# Nanobody variants against a bacterial CoA-binding domain-containing protein

Target sequence: MNSSKRVLIVGASDKPDRYAHKALVALRHHGHGVVLVHPRLKEIDGLPVHADISDVTEPVDTVTMYVSPAISSGLAEKFIALKPQRVIFNPGSENPELESQLAAAGIHPEEACTLVLLATGQF

Starting nanobody, numbered sequentially along the chain: QLQLVESGGGLVQAGGSLRLSCTASGSSSMMGWFRQGPGKEREFVAVILIDFSRTYYVDSVKGRFTISRDNAKNTLYLQMNSLKSEDTAVYYCAAEGLDTLDGFDYWGKGTRVTVSS

The two are predicted to dock like this:
Amino acid sequence: MNSSKRVLIVGASDKPDRYAHKALVALRHHGHGVVLVHPRLKEIDGLPVHADISDVTEPVDTVTMYVSPAISSGLAEKFIALKPQRVIFNPGSENPELESQLAAAGIHPEEACTLVLLATGQF
Amino acid sequence: QLQLVESGGGLVQAGGSLRLSCTASGSSSMMGWFRQGPGKEREFVAVILIDFSRTYYVDSVKGRFTISRDNAKNTLYLQMNSLKSEDTAVYYCAAEGLDTLDGFDYWGKGTRVTVSS
Repeated sequence: MNSSKRVLIVGASDKPDRYAHKALVALRHHGHGVVLVHPRLKEIDGLPVHADISDVTEPVDTVTMYVSPAISSGLAEKFIALKPQRVIFNPGSENPELESQLAAAGIHPEEACTLVLLATGQF
Repeated sequence: QLQLVESGGGLVQAGGSLRLSCTASGSSSMMGWFRQGPGKEREFVAVILIDFSRTYYVDSVKGRFTISRDNAKNTLYLQMNSLKSEDTAVYYCAAEGLDTLDGFDYWGKGTRVTVSS
């Protein structure tokens, strides 16, 4: 049994057909805690949503990325300050420059799919 | 409801090759192959994310097995090369459902692969 982790979802969504929302549901089903960030939404599935990564005060083990490189390119310092163990870059979110910056700061970048990792027992 | 039918299993000598097929009655965004060997728990073998054409494999089959899909035929494949006795198992096709909390809601009945020395 894998230990429970606290997971930050960047690009959280309230739309059930979006991968970020599917990940929210799947993470909670697998017993993980979730922390949500979205610039405009205040609540998703009854859970509070932070406007910005810098508002997150909970310790975060894993970040799962659901935003484009255009959005994530400005976030390196926020992730470095957050100090997660890893950042998962889901399909379409890959950002080689950010991945390199995170690796240099001791944060593991992982190009993977959170839903696949959960479904296969690899999360 | 999505129905999955596997075929292509059989007896093969170690070092040989076998291709499994799984015909789906409809579309899914995530499909995969799992296997259950004698006295073992079911384990994932390979998964494909169809929307992104991304594939994932358990380490023990990397370089030997290839998952692929023919979207026109709604058919998932597993090409198994350089087979070993440890690959002996019932192989199951699996697919994501809309309501799944575990990733894979739909399962075929399985096709048996036996690898002889």

All structures and binding outcomes here come from computation, not from experiment.

## CDR3 and the target surface from Tyr19 to His30

Mutant 1 has methionine in place of Leu101 and asparagine in place of Asp102, both in the nanobody's CDR3 loop, and is a better predicted binder. Residue 101 still lies against target Val25 and His29, and residue 102 still touches and hydrogen-bonds to His29. A more flexible side chain or the loss of a charge may help, but the unchanged contacts single out neither edit. Both enter the working design.

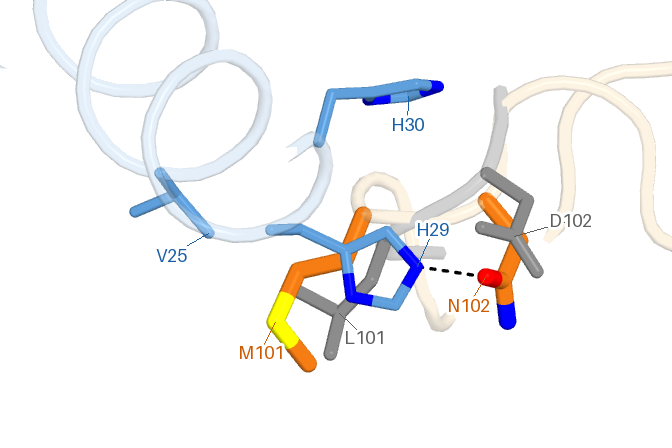
Methionine in place of Leu101 and asparagine in place of Asp102, with old side chains gray, new ones orange, and target Val25, His29 and His30 blue. Each close-up shows one of several predicted models, with close polar atoms joined by dashes; the description keeps to bonds found in a majority of the models.

Mutant 2, with glycine in place of Asp99 in CDR3, is expected to enhance affinity greatly. The aspartate has no stable partner, whereas the glycine backbone hydrogen-bonds to target Lys22. Binder Met101 trades target Val25 for Leu115, binder Asn102 gains a backbone hydrogen bond to target His30, and binder Met30 reaches target Ala119. Glycine's conformational freedom probably lets the loop settle more closely onto this helical surface. The edit is kept.

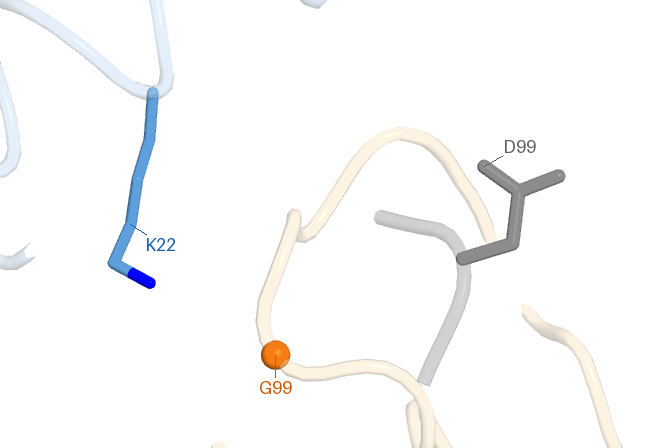
Glycine in place of Asp99 beside target Lys22, with the old binder laid onto the new pose.

Mutant 3 puts tryptophan in place of Phe52 in CDR2, and predicted binding is essentially unchanged. Either ring rests against target Tyr19 and Pro91, so the larger indole finds no new partner. The working design retains Phe52.

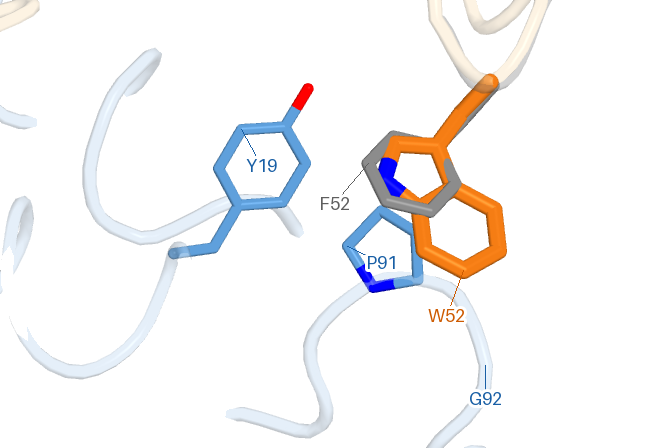
Tryptophan in place of Phe52, with target Tyr19, Pro91 and Gly92.

Mutant 4 combines glutamate in place of Arg54 in CDR2 with leucine in place of Met101, and ranks far worse. In the working design, Arg54 lies against target Pro91 and forms a salt bridge with Glu94, while Met101 sits among target Tyr19, Lys22 and Leu115. The mutant cannot be placed reliably on the target. Repulsion between the new glutamate and target Glu94 is a plausible cause, although the edits are not separated here. Neither is kept.

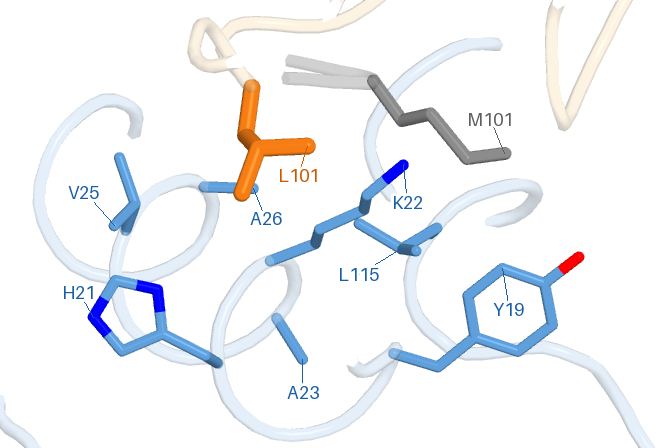
Leucine in place of Met101, with target residues including Tyr19, Lys22, Val25 and Leu115.

Mutant 5, with proline in place of Gly103 in CDR3, is expected to be a much weaker binder. The glycine only grazes target Ala119, yet its replacement leaves no dependable model of the complex. With so little direct contact to lose, the likelier explanation is that proline's ring restricts the backbone and distorts the loop. Gly103 stays.

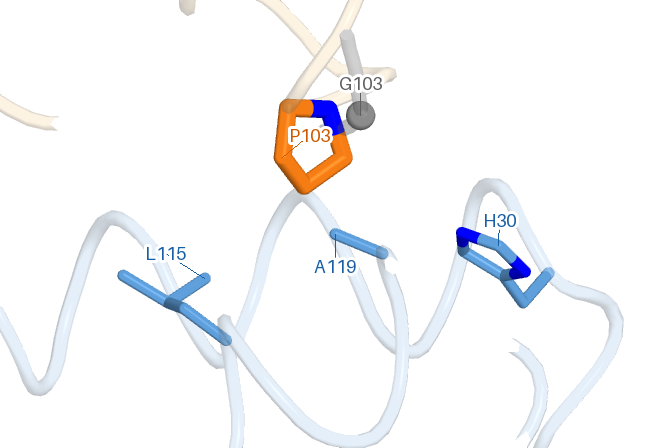
Proline in place of Gly103, with target His30, Leu115 and Ala119.

Mutant 6 carries valine in place of Asn102, and predicted binding is improved. Both residues touch target Ala26 and His29, and the hydrogen bond to target His30 survives because it uses the backbone. The partners alone do not explain the gain, but a compact nonpolar side chain may be cheaper to bury than an amide, which must shed water. Val102 joins the working design.

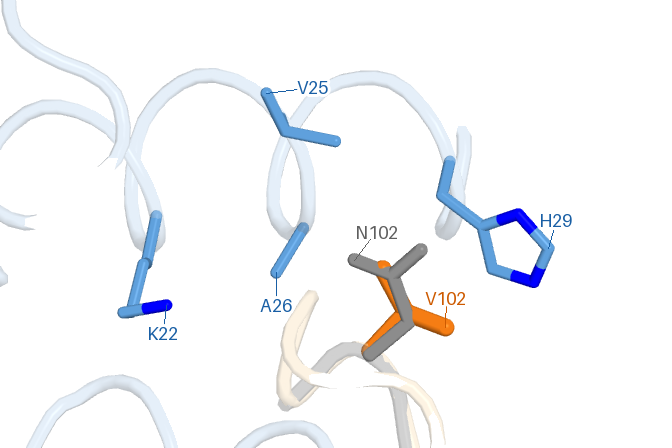
Valine in place of Asn102, with target Lys22, Val25, Ala26 and His29.

Mutant 7 has glycine in place of Asp51 in CDR2 and phenylalanine in place of Gly103, and is a poorer predicted binder. Position 51 loses its hydrogen bond to target Tyr19, while the new ring at 103 meets target His29 and His30. The added contact may fail to repay the lost bond, or the ring may itself strain CDR3. Both edits are dropped.

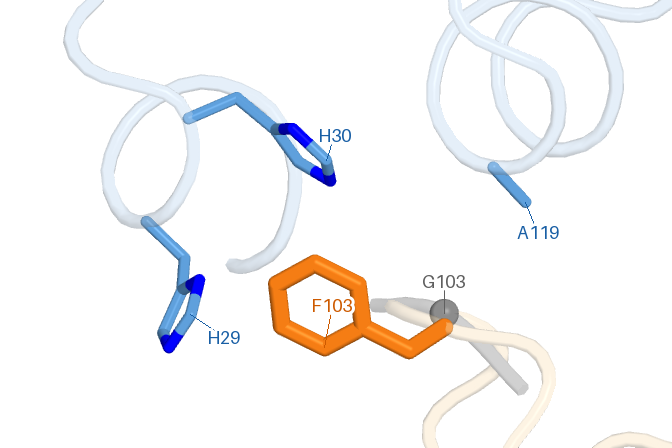
Phenylalanine in place of Gly103, with target His29, His30 and Ala119.

## The CDR2 and CDR3 contact patches

Mutant 8, with methionine in place of Tyr56 at the far end of CDR2, is expected to reduce affinity sharply. The tyrosine covers target Ala112, Cys113 and Val116. Methionine holds on to Val116 but otherwise shifts to target Leu117 and Gln122. A flat, rigid ring seems to suit this patch better than a flexible chain, even a hydrophobic one, and Tyr56 is retained.

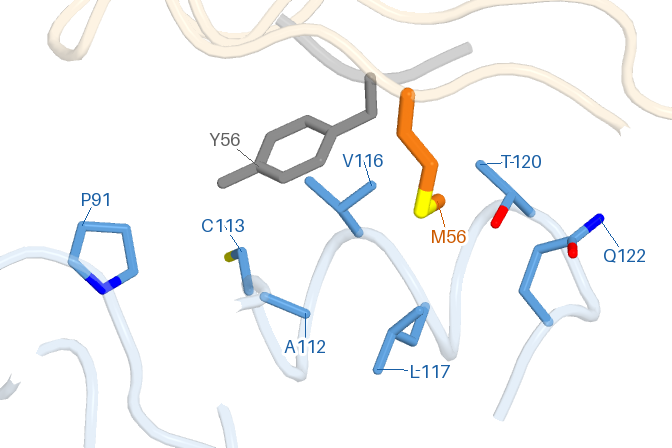
Methionine in place of Tyr56, with target residues including Ala112, Cys113, Val116, Leu117 and Gln122.

Mutant 9 pairs leucine in place of Phe52 with proline in place of Gly99, and ranks worse. Leucine preserves the contacts with target Tyr19 and Pro91, but proline loses the backbone hydrogen bond to target Lys22. Binder Asp51 also loses its bond to target Tyr19, and binder Met30 leaves target Val116. Proline is the likelier culprit, being rigid and lacking a backbone NH, although this mutant alone cannot show that. The pair is not carried forward.

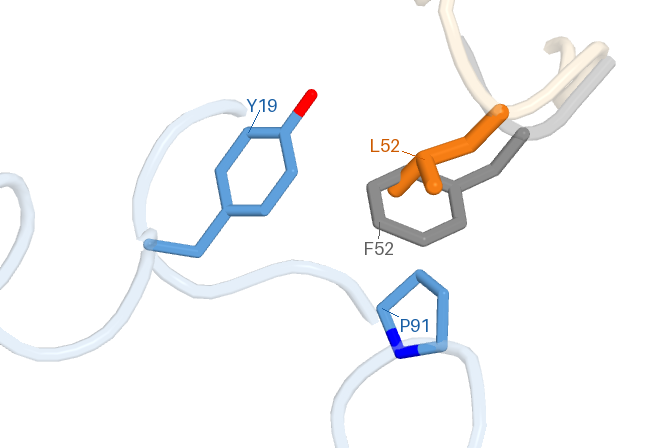
Leucine in place of Phe52, with target Tyr19 and Pro91.

In mutant 10, alanine in place of Arg54 accompanies leucine in place of Met101, and predicted binding is greatly reduced. Alanine is too short to reach target Pro91 and cannot form the salt bridge with Glu94. Leucine meets target Tyr19, Lys22 and Leu115, just as methionine does. The visible loss is therefore at position 54, though a poorer fit of the branched leucine could add to it. Neither edit is adopted.

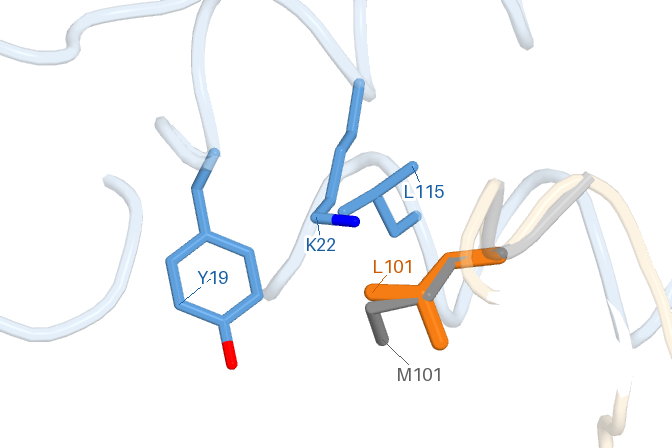
Leucine in place of Met101, with target Tyr19, Lys22 and Leu115.

Mutant 11 has tyrosine in place of Val102 and leucine in place of Gly103, and is a much poorer predicted binder. Tyrosine lies against target Ala26, His29 and His30, but the backbone hydrogen bond to His30 disappears. Leucine merely brushes target His29 and Ala119. Added bulk at adjacent positions may push the backbone out of register, with the share of each edit unknown. The working design is unaltered.

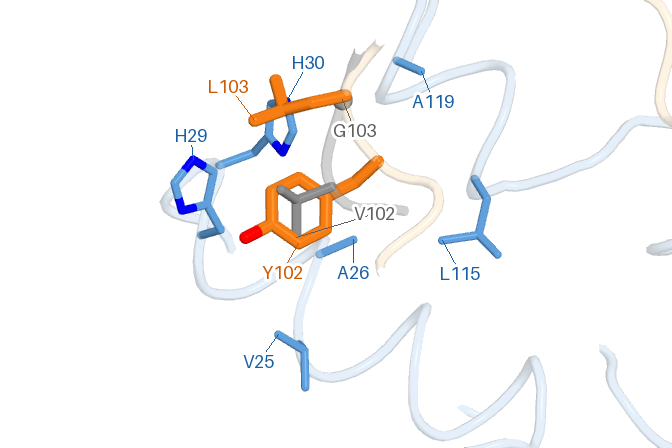
Tyrosine in place of Val102 and leucine in place of Gly103, with target residues including Ala26, His29, His30 and Ala119.

## The target surface around Pro91

Mutant 12, with phenylalanine in place of Arg54, is expected to be a weaker binder. The ring keeps target Pro91 and adds Ala112, Cys113 and Val116, but gives up the salt bridge to Glu94. Binder Tyr56 moves from target Ala112 and Cys113 toward Leu117 and Gln122, and binder Phe44 loses target Gln122. The new ring thus appears to take over surface that Tyr56 already covers, at the cost of a charge pair. Arg54 remains.

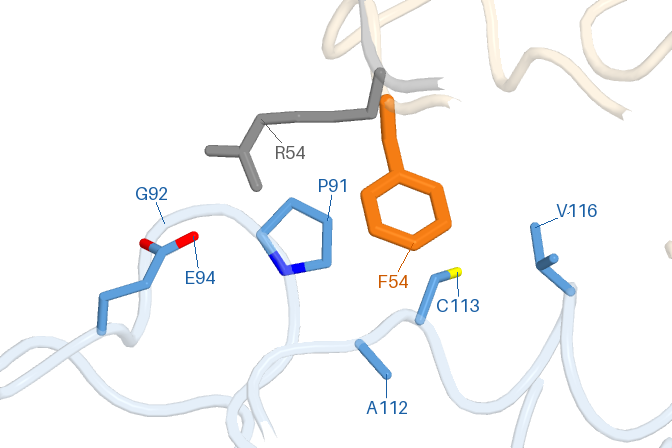
Phenylalanine in place of Arg54, with target Pro91, Gly92, Glu94, Ala112, Cys113 and Val116.

Mutant 13 carries leucine in place of Phe52 on its own, and ranks better. Leucine touches the same target residues, Tyr19 and Pro91, while binder Met30 loses target Val116. These contacts do not account for the gain, though the smaller side chain may fit more comfortably. The result points to Pro99 as the liability in mutant 9. Leu52 becomes part of the working design.

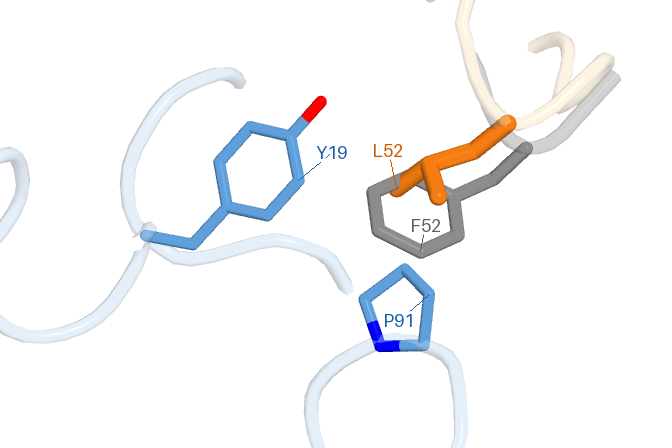
Leucine in place of Phe52, beside target Tyr19 and Pro91.

Mutant 14, with alanine in place of Arg54 as its only edit, is expected to reduce affinity. Both the contact with target Pro91 and the salt bridge to Glu94 vanish, and nothing replaces them. This supports a role for the arginine's reach and positive charge. The drop is smaller than in mutant 10, suggesting that Leu101 also carries a cost there, although the backgrounds differ at position 52. The edit is set aside.

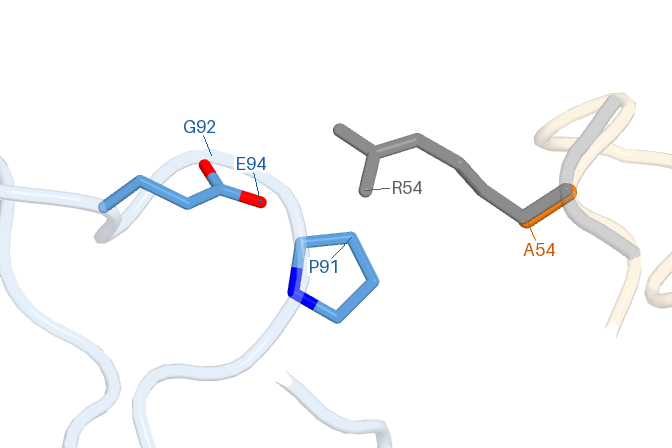
Alanine in place of Arg54, with target Pro91, Gly92 and Glu94.

Mutant 15 has phenylalanine in place of Tyr56 and ranks about the same. In the current working design, tyrosine contacts target Cys113 and Val116; phenylalanine keeps both and also reaches Ala112. Taken with the methionine mutant, this suggests that the ring matters and its hydroxyl is dispensable. Tyr56 stays.

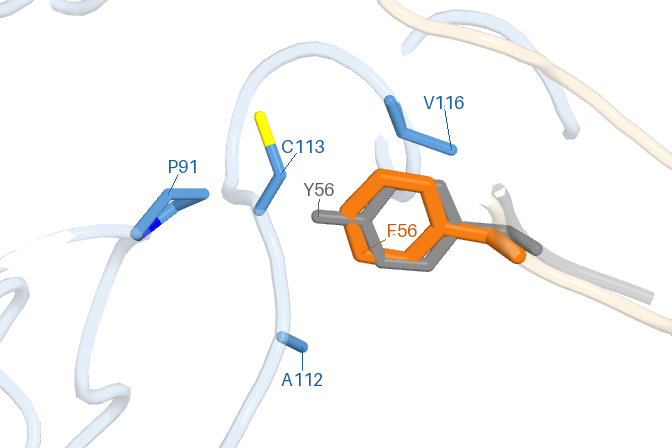
Phenylalanine in place of Tyr56, with target Pro91, Ala112, Cys113 and Val116.

## CDR3 and the base of CDR2

With valine in place of Met101, mutant 16 is a poorer predicted binder. Valine stays against target Lys22 but exchanges Tyr19 and Leu115 for Val25 and Ala26. The backbone hydrogen bonds from binder Gly99 to target Lys22 and from binder Val102 to target His30 both disappear, and Val102 leaves target Ala26. Binder Met30 regains target Val116, evidently without compensating. Methionine's long, unbranched chain probably anchors the loop so that its neighbors can make their bonds, and it is retained.

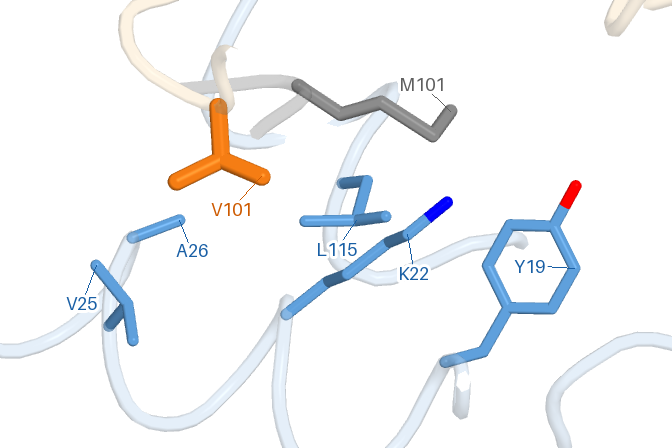
Valine in place of Met101, with target Tyr19, Lys22, Val25, Ala26 and Leu115.

Mutant 17 puts tyrosine in place of Thr100 in CDR3, and predicted binding is reduced. Either residue makes only glancing contact with target Lys22, so the contacts offer no explanation. An effect on loop shape is possible. The working design keeps Thr100.

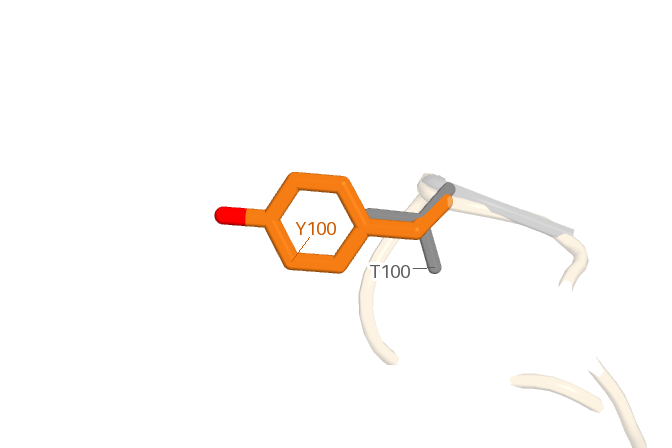
Tyrosine in place of Thr100, with no target residue close enough to be drawn.

Mutant 18, with aspartate in place of Val47 at the base of CDR2, is expected to be a far weaker binder. Valine makes a nonpolar contact with target Val116, whereas the mutant has no trustworthy bound arrangement. Burying a carboxylate against a hydrocarbon side chain is costly, which probably explains the result. The edit is discarded.

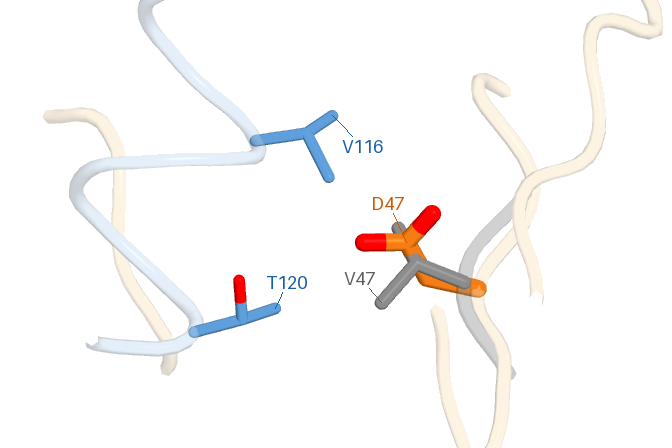
Aspartate in place of Val47, laid onto the earlier design's pose, with target Val116 and Thr120.

Mutant 19 combines isoleucine in place of Val47 with asparagine in place of Gly103, and predicted binding is about unchanged. Isoleucine preserves the contact with target Val116 and extends to Thr120. Asparagine skims target Ala119, as glycine does, along with His29 and His30. Both edits appear tolerated, although opposing effects could cancel. Neither is carried forward.

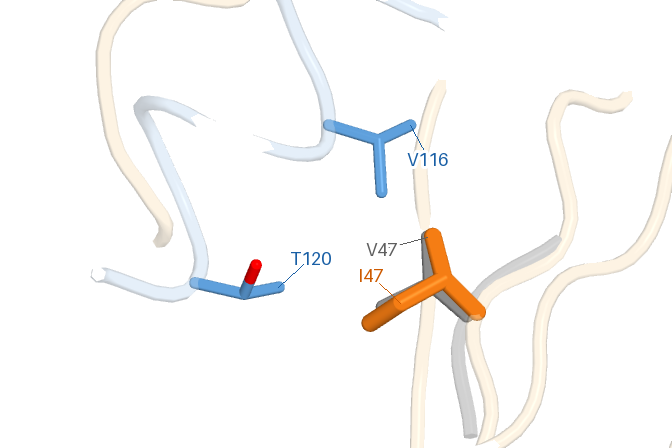
Isoleucine in place of Val47, with target Val116 and Thr120.

## The interface as a whole

The best design overall is mutant 13, which has leucine in place of Phe52, glycine in place of Asp99, methionine in place of Leu101 and valine in place of Asp102. It ranks far better than the starting nanobody, and its interface is predicted with confidence.

Final sequence: QLQLVESGGGLVQAGGSLRLSCTASGSSSMMGWFRQGPGKEREFVAVILIDLSRTYYVDSVKGRFTISRDNAKNTLYLQMNSLKSEDTAVYYCAAEGLGTMVGFDYWGKGTRVTVSS

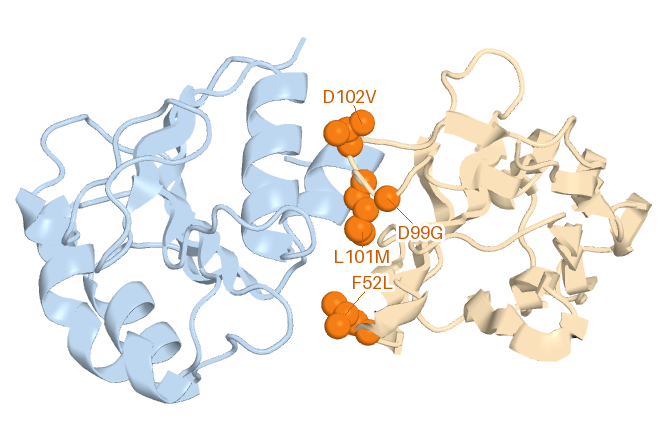
The whole final complex, with the target pale blue, the binder pale orange and the side chains that differ from the start as orange spheres.

Along the target's helical surface from Tyr19 to His30, the predictions favor a CDR3 whose backbone can hydrogen-bond to Lys22 and His30. The preferred loop has glycine at 99, a long, flexible methionine at 101 reaching target Tyr19 and Leu115, and a compact nonpolar valine at 102 against target Val25, Ala26 and His29.

Around target Pro91, they favor leucine over an aromatic residue at binder position 52, and arginine at 54 to pair with target Glu94. The patch around target Val116 is best served by an aromatic ring at binder position 56 and an aliphatic side chain at 47. Binder Phe44, Leu49 and Phe104 complete this nonpolar face, although no mutant tests them.

The predictions argue against removing the positive charge at binder position 54, losing the ring at 56, placing an acid at 47, shortening 101 to valine, or putting tyrosine at 100. Proline at 99 or 103 is also best avoided. Large hydrophobic residues at 102 and 103 look unfavorable too, though that evidence comes only from paired edits.